# Mutating a nanobody against a Thermoactinomyces DUF488 protein

The target was a DUF488 domain-containing protein from Thermoactinomyces, and the sequence used may represent one domain of it.

Target sequence: MYTSNFANVQKIIEAGLRPVAISIGLPKMYKGEHEFRLAPTWAMLKMPREEYDRLFLKKLASLDPVQLYQSLGEDAVLLCFEKHNDWCHRRLVAEWFESELGIVVPEFGFDRSETLPYCQCGTKKKDDDSDIQGSLF

The site combined helical residues (P65, V66, Y69, Q70 and E98 to L101) with loop residues (M1, E74 and G102 to V104). The binder was a 113-residue nanobody, numbered here sequentially along its chain rather than by an antibody scheme.

Starting nanobody: QVQLVESGGGLVQPGRSLRLSCAASGYTVSRYSDAWYRQAPGKQRELVASIFAKGRTYYADSVKGRFTISRDNGKNTVYLQMNSLKPEDTAVYYCNVGGNRYWGQGTQVTVSS

Computed backbone of the complex, before any changes:
């Protein structure tokens, strides 16, 4: 299982892996799988990061990580819009699977050591008290 | 460097038991998920059983109640106990360890009368 962004969909397919969107919105051209249980809600996207993180972690805690991992498969690549190491919930999901299951969930095309912990995934160029752009689209 | 030693395969009659072992070195088994997969000739590789870092297990429906995955942290080894073996269990069995990072070379299990 990996994380990535929508810019890599073709490379993911060529590698024999399965793109699975976990953003609330999708690119117009995206026709692949979507796992809504791992997406933020529209209400969360308007929240400050601290409240967003608290609510998203609460959402994850209500899910069964074993059932989700088996349903998604080892070949799933979880997609959002954000660049590698930008603030995105996909790394929060990845760290949840890693801590709950003991699997390794790297960013596609990178060693696991090249990916920042979620708490260190940076503020964006336009950072203010709300960093909600990380999960849009 | 991670090294895996698979053992315990062979030829057995239907209804008999085998125990597969996957001894690991170069990482700590207890920190990661471990699994057994199998592949029959001309078929896709399928997940047989998983043991996750917190000790929860998963079994394919075809083996549930007959197979048991376990590990011994002291020996850094993952096991698959296979009871009531059937001809359809005939395959090469692979351990997949270290949170899906490392694959064994495989061990043949043949169930035939």
């Amino acid at each position: 299982m990996y994380t990535s962004n929508f810019a890599n969909v073709q490379k993911i397919i060529e590698a024999g892996l399965r793109p699975v969107a976990i953003s609330i919105g999708l690119p117009k051209m995206y026709k692949g799988e979507h796992e809504f249980r791992l997406a933020p809600t529209w209400a969360m996207l308007k929240m400050p990061r601290e409240e967003y993180d608290r609510l998203f972690l609460k959402k994850l805690a209500s899910l069964d990580p074993v059932q989700l991992y088996q349903s998604l498969g080892e070949d799933a690549v979880l997609l959002c819009f954000e660049k590698h190491n930008d603030w995105c919930h996909r790394r929060l999901v990845a760290e949840w699977f890693e801590s709950e299951l003991g699997i390794v969930v790297p960013e596609f095309g990178f060693d696991r050591s090249e990916t920042l912990p979620y708490c260190q995934c940076g503020t964006k160029k336009k950072d203010d008290d709300s960093d909600i752009q990380g999960s849009l689209f | 460097q991670v090294q895996l030693v698979e053992s315990g395969g062979g030829l057995v009659q239907p209804g008999r038991s085998l125990r597969l072992s996957c001894a690991a070195s170069g990482y700590t088994v207890s920190r990661y998920s471990d699994a057994w997969y199998r592949q029959a000739p001309g078929k896709q590789r399928e997940l047989v059983a998983s043991i996750f870092a917190k000790g929860r297990t998963y079994y394919a429906d075809s083996v549930k109640g007959r197979f048991t995955i376990s590990r011994d942290n002291g020996k850094n080894t993952v096991y698959l106990q296979m009871n009531s073996l059937k001809p359809e269990d005939t395959a090469v069995y692979y351990c997949n360890v270290g949170g899906n990072r490392y694959w064994g070379q495989g061990t043949q299990v043949t169930v035939s009368s």

All structures and binding outcomes described here were computed, not measured. Each design was made from the best one so far, called the current lead, and compared with it.

## 1. V29->I/A53->I

The first design, V29->I/A53->I, was predicted to bind better than the starting nanobody. Position 29, in CDR1, made no lasting contact with the target as either residue. In CDR2, I53 kept alanine's backbone hydrogen bond to target L101 and added side-chain packing against L101 and G102. That extra nonpolar contact was the likelier source of the gain, although neither mutation was tested alone. Both were carried forward.

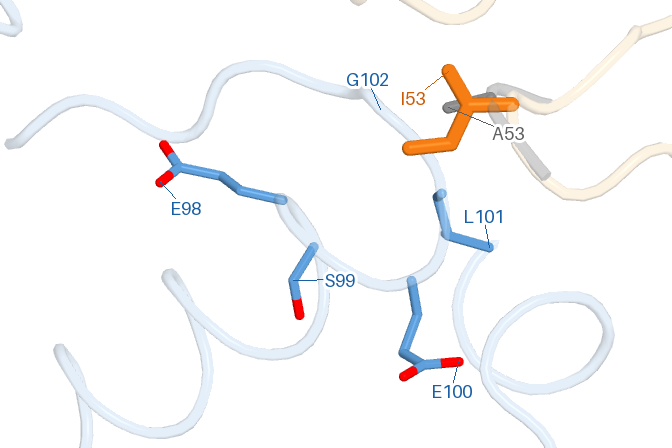
A53->I beside target E100, L101 and G102, with the old side chain in gray, the new one in orange and target residues in blue. These views use one predicted model apiece and draw its polar contacts as dashes; the discussion ignores those that don't recur across predictions.

## 2. S33->W/K54->H

With S33->W/K54->H, predicted binding was far weaker, and the nanobody could not be placed reliably. In the current lead, S33 of CDR1 made a backbone hydrogen bond with target G102, while K54 of CDR2 formed a salt bridge with target E100. Tryptophan may have crowded the close backbone approach, and mostly neutral histidine would replace lysine's charge poorly. Either could have been responsible.

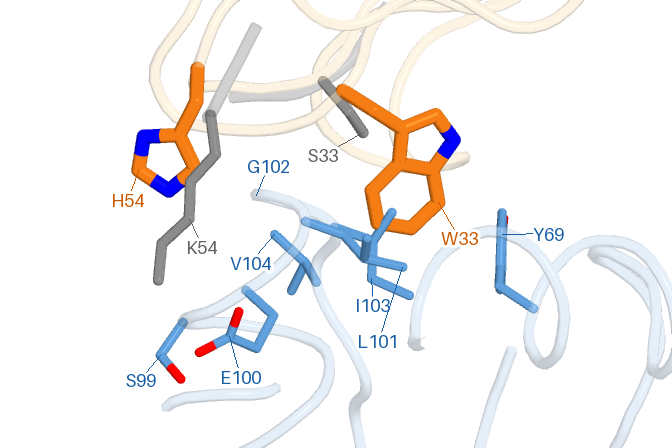
S33->W/K54->H laid onto the earlier pose, near target E100, L101 and G102.

## 3. K54->N

K54->N was predicted to weaken binding greatly. Lysine had lain against target E100 and paired with its carboxylate, whereas asparagine made only a hydrogen bond to that residue's backbone. A short, neutral amide apparently could not substitute for a long, positively charged side chain.

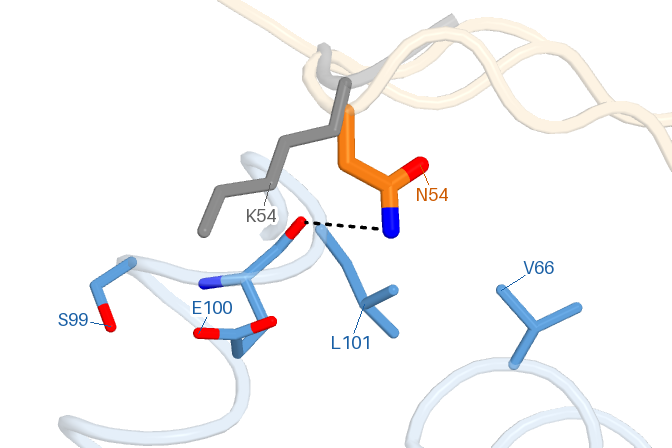
K54->N with target S99, E100 and L101.

## 4. F52->N

The F52->N design came out far behind in the prediction and had no dependable binding pose. The CDR2 phenylalanine had rested on target V66, Y69 and L101, a hydrophobic patch. Asparagine, being smaller and polar, would probably leave much of that surface uncovered.

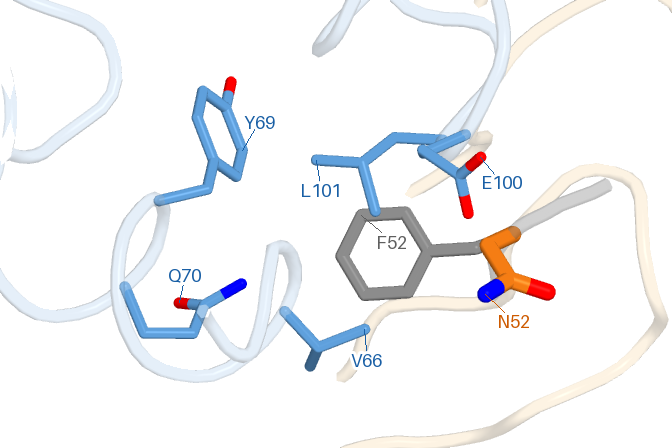
F52->N superimposed on the earlier pose, facing target V66, Y69 and L101.

## 5. R101->G

R101->G, in CDR3, was predicted to bind much more weakly, and its position on the target was uncertain. The arginine had packed against target V104, which suggested a role for its long side chain beyond carrying charge. Glycine removed that surface and may also have loosened the loop.

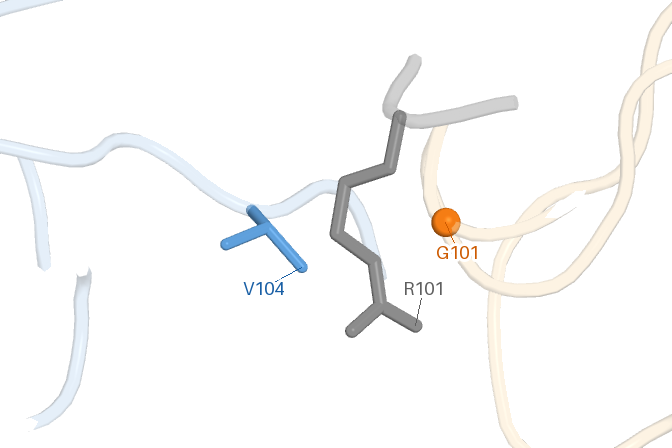
R101->G next to target V104.

## 6. F52->R

For F52->R, predicted binding was much weaker, with no credible arrangement of the complex. Arginine is large, but it would bring a charge to the hydrophobic patch of target V66, Y69 and L101. As with asparagine, the likely problem was losing a nonpolar ring suited to that surface.

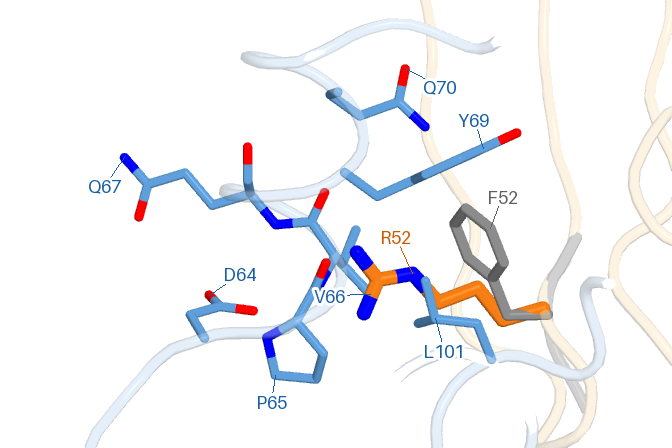
F52->R laid onto the earlier pose, among target V66, Y69 and L101.

## 7. Y32->K

Y32->K, in CDR1, was predicted to bind worse. Tyrosine had packed against target V104. Lysine touched both V104 and G102, and the binder's S33 gained a hydrogen bond to the G102 backbone. These added contacts did not explain the decline, though a flexible, charged chain may have covered valine less effectively than a ring.

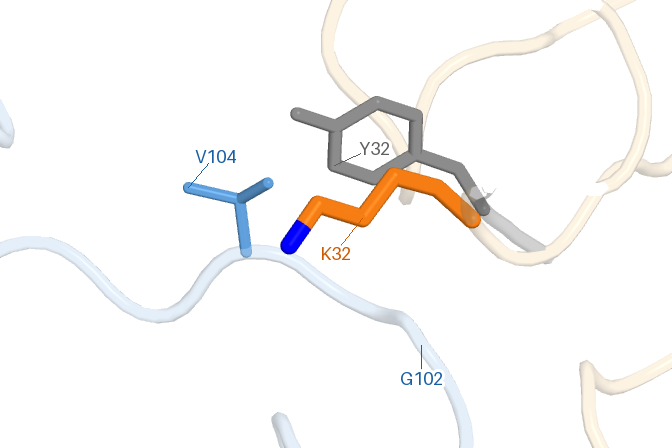
Y32->K alongside target G102 and V104.

## 8. G99->E

G99->E was predicted to weaken binding sharply, and no trustworthy pose emerged. This CDR3 glycine had made a backbone hydrogen bond with target V104. So close an approach probably left little room for a side chain, and a charged one would be costly to bury.

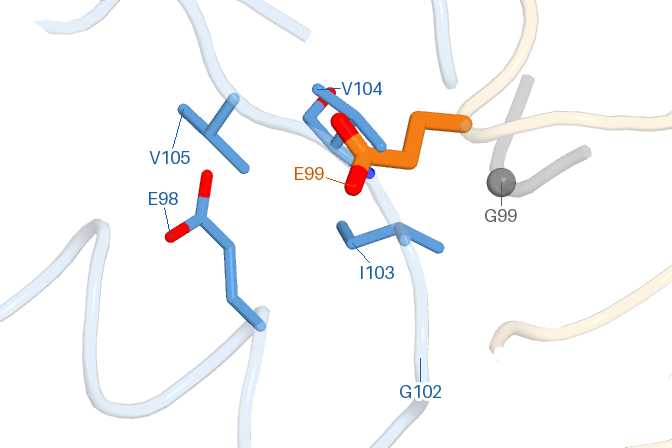
G99->E superimposed on the earlier pose, near target G102, I103 and V104.

## 9. S33->A/R56->T

The pair S33->A/R56->T came out behind in the prediction. A33 preserved the backbone hydrogen bond with target G102 and also packed against that residue. In CDR2, T56 still touched target V66 but lacked arginine's salt bridge to target D64. Losing the arginine was the more plausible cost, although this design alone could not separate the two mutations.

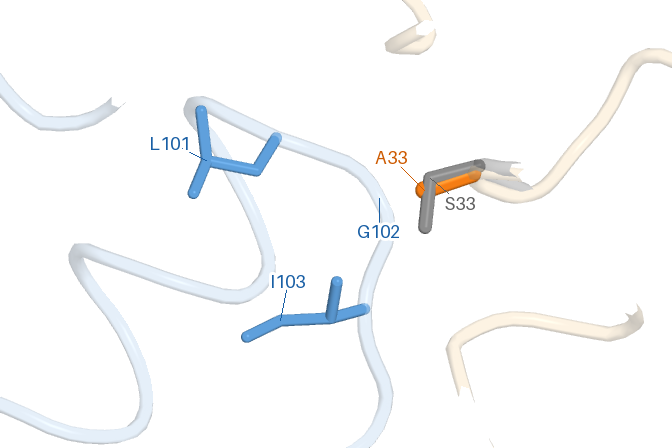
S33->A with target L101, G102 and I103.

## 10. I53->L/N100->G

I53->L/N100->G was predicted to bind more weakly. Leucine retained the backbone bond to target L101 and lay against E100, L101 and G102. The binder's N100, in CDR3, had only grazed target M1, Y69 and E74, and glycine made no persistent contact.

Elsewhere, binder F52 reached target I103, but framework R45 lost its salt bridge with target E74, and K54 lost its packing against target E100. The interface seemed to have shifted, and the decline could not be assigned to either mutation.

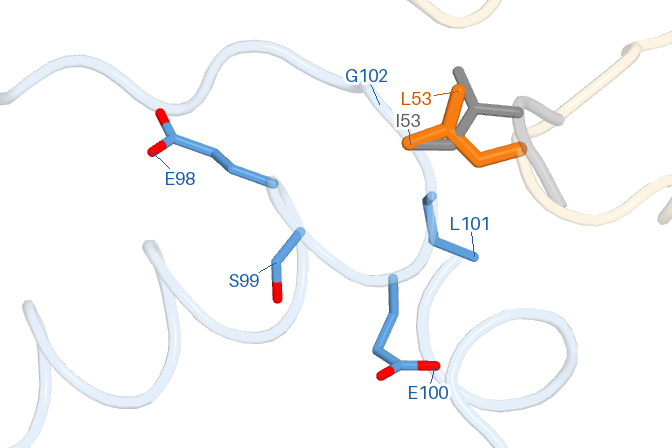
I53->L beside target E100, L101 and G102.

## 11. R56->T

On its own, R56->T was predicted to bind far worse. The salt bridge with target D64 disappeared, and packing against target V66 dwindled to a slight touch, probably because threonine lacked arginine's reach and charge. The milder decline in design 9 suggested that S33->A had partly offset this loss.

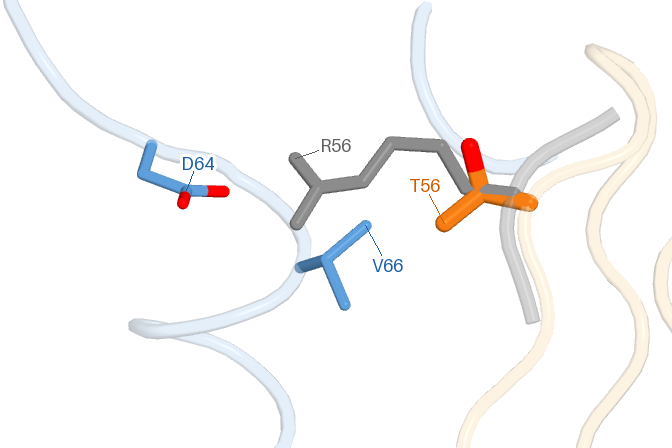
R56->T near target D64 and V66.

## 12. S30->G

S30->G was predicted to strengthen binding. Neither residue at this CDR1 position made sustained contact with the target, so the effect was presumably indirect, perhaps through glycine's greater backbone freedom. Binder Y32 now met target G102, S33 gained a hydrogen bond to the G102 backbone, and F52 reached target I103. R56 lost its salt bridge with target D64, so that particular pairing appeared dispensable. This design became the current lead.

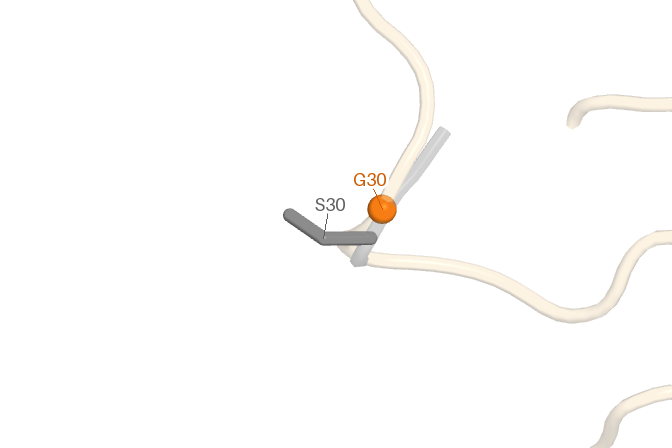
S30->G, with no target residue close enough to be drawn.

## 13. I53->F/K54->R

Predicted binding was far weaker for I53->F/K54->R, which could not be positioned with confidence. I53 had fitted against target E100, L101 and G102, and K54 had paired with E100. Arginine conserved the charge, so the bulky ring at 53 was a reasonable suspect, but arginine's broader tip might also have fitted poorly.

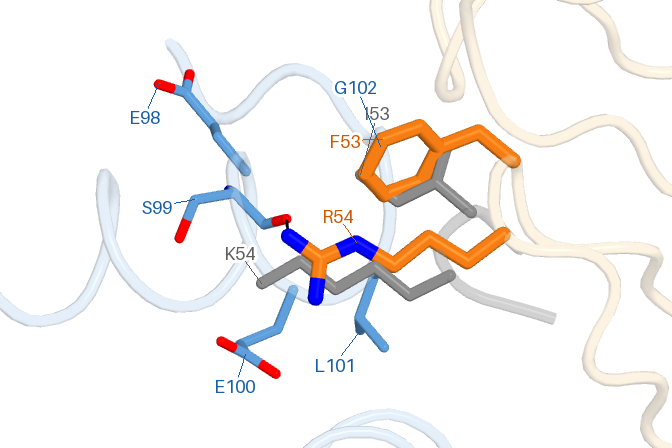
I53->F/K54->R with target E100, L101 and G102.

## 14. F52->I

F52->I was predicted to bind much worse and yielded no reliable complex. In the current lead, phenylalanine spanned target V66, Y69, L101 and I103. Isoleucine is hydrophobic too, but smaller and branched. Together with the asparagine and arginine results, this implied that the patch needed the breadth and flat shape of an aromatic ring.

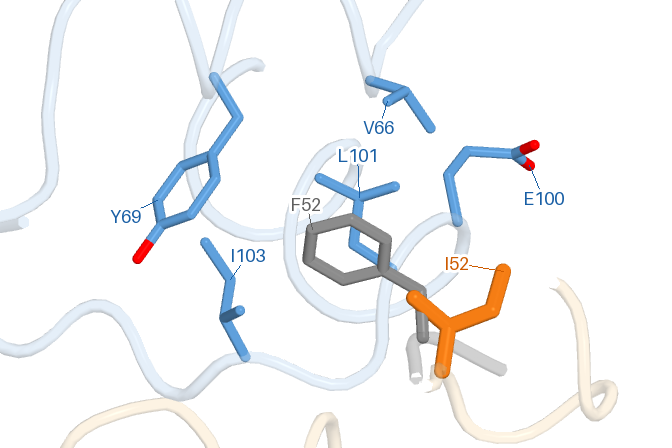
F52->I laid onto the earlier pose, facing target V66, Y69, L101 and I103.

## 15. S33->F/I53->M

S33->F/I53->M fell far behind in the prediction, with its binding mode unresolved. Serine had hydrogen-bonded to the backbone of target G102, and isoleucine had packed along target E100 to G102. As in design 2, a large ring at 33 may have obstructed the backbone pairing. Both rings came with a second mutation, however, and flexible methionine could have contributed here.

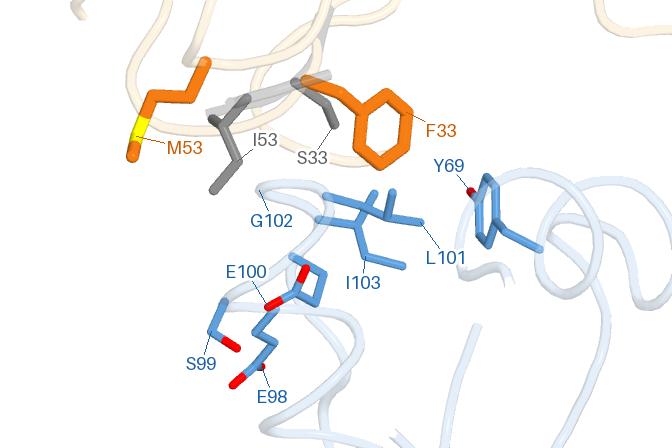
S33->F/I53->M superimposed on the earlier pose, near target E100, L101 and G102.

## 16. N100->D

N100->D was predicted to weaken binding severely, leaving no convincing pose. The asparagine had only brushed target M1, Y69 and E74, so lost contacts hardly accounted for the result. Aspartate is almost the same size, which pointed to its negative charge, possibly repelled by target E74.

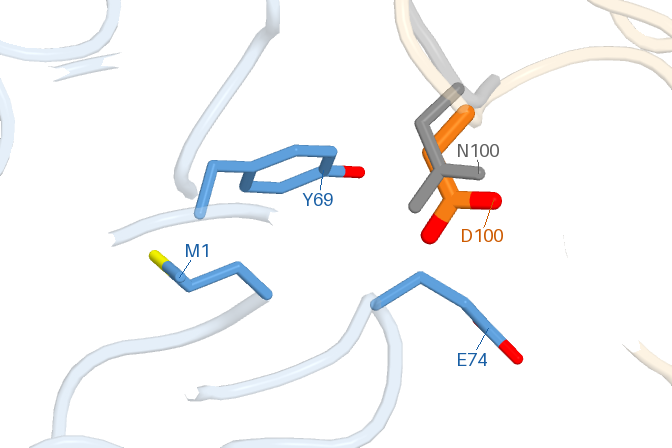
N100->D laid onto the earlier pose, near target M1, Y69 and E74.

## 17. S33->A/T57->W

The S33->A/T57->W design was predicted to bind more tightly. Alanine kept the backbone-to-backbone bond with target G102 while giving up serine's additional hydrogen bond. In CDR2, W57 skimmed target V66, much as threonine had. Nearby, binder K54 gained a hydrogen bond to the backbone of target S99, and R56 gained packing against target P65, suggesting that the loop had settled differently. Designs 9 and 11 hinted at a benefit from alanine, but neither mutation was isolated on this lead. Both were kept.

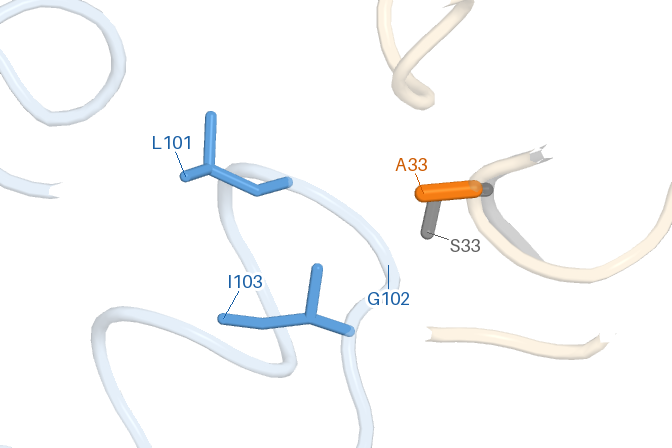
S33->A next to target L101, G102 and I103.

## 18. Y58->N/G99->M

Y58->N/G99->M was predicted to bind far more weakly. The CDR2 tyrosine had covered target V66 and Q70, while asparagine reached only Q70. Methionine packed against target I103 and V104 but lost glycine's backbone bond to V104. In the framework, Y37 gained a hydrogen bond to target E74 while W103 lost contact with it, and binder R101 came away from target V104. A side chain at 99 may have displaced CDR3, consistent with design 8, although losing the tyrosine could also have mattered.

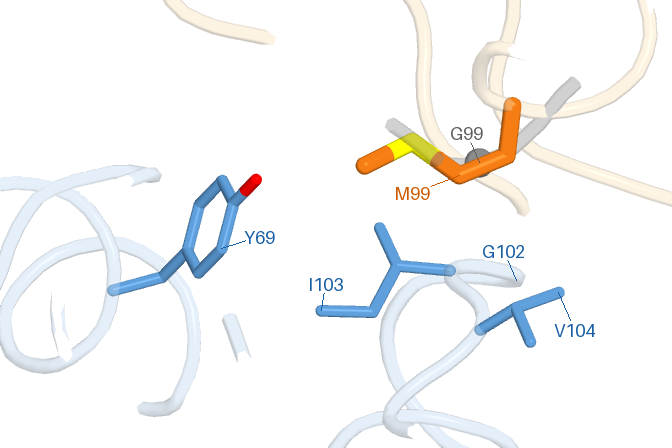
G99->M with target G102, I103 and V104.

## What the target wanted from a binder

The best design overall was design 17, carrying V29->I/S30->G/S33->A/A53->I/T57->W. It was predicted to bind far better than the starting nanobody, with a confidently modelled interface.

Final nanobody: QVQLVESGGGLVQPGRSLRLSCAASGYTIGRYADAWYRQAPGKQRELVASIFIKGRWYYADSVKGRFTISRDNGKNTVYLQMNSLKPEDTAVYYCNVGGNRYWGQGTQVTVSS

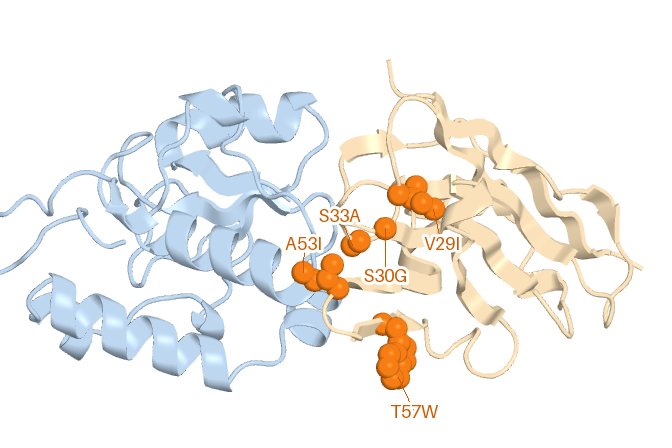
The final complex, with the target in pale blue, the binder in pale orange and side chains that differ from the start as orange spheres.

The predictions favored backbone pairing along target L101 to V104, supplied by binder I53, A33 and G99. This went with a medium-sized hydrophobic residue at 53, a small one at 33 and glycine at 99. Binder Y32 and R101 flanked target V104, and glycine at 30 seemed to help indirectly.

On the helical surface, the predictions favored phenylalanine at 52 over target V66, Y69, L101 and I103, with Y58 covering target V66 and Q70. They also favored long, positive side chains at 54 and 56, where lysine and arginine both formed salt bridges with target E100 in the final model. Framework Y37 and W103 rested against target E74.

The changes to avoid, according to the predictions, were replacing the ring at binder position 52 or 32, shortening K54, R56 or R101, and introducing an acidic residue at 99 or 100. Large rings at 33 or 53 and the loss of Y58 were also suspect, although they were tested only alongside other mutations.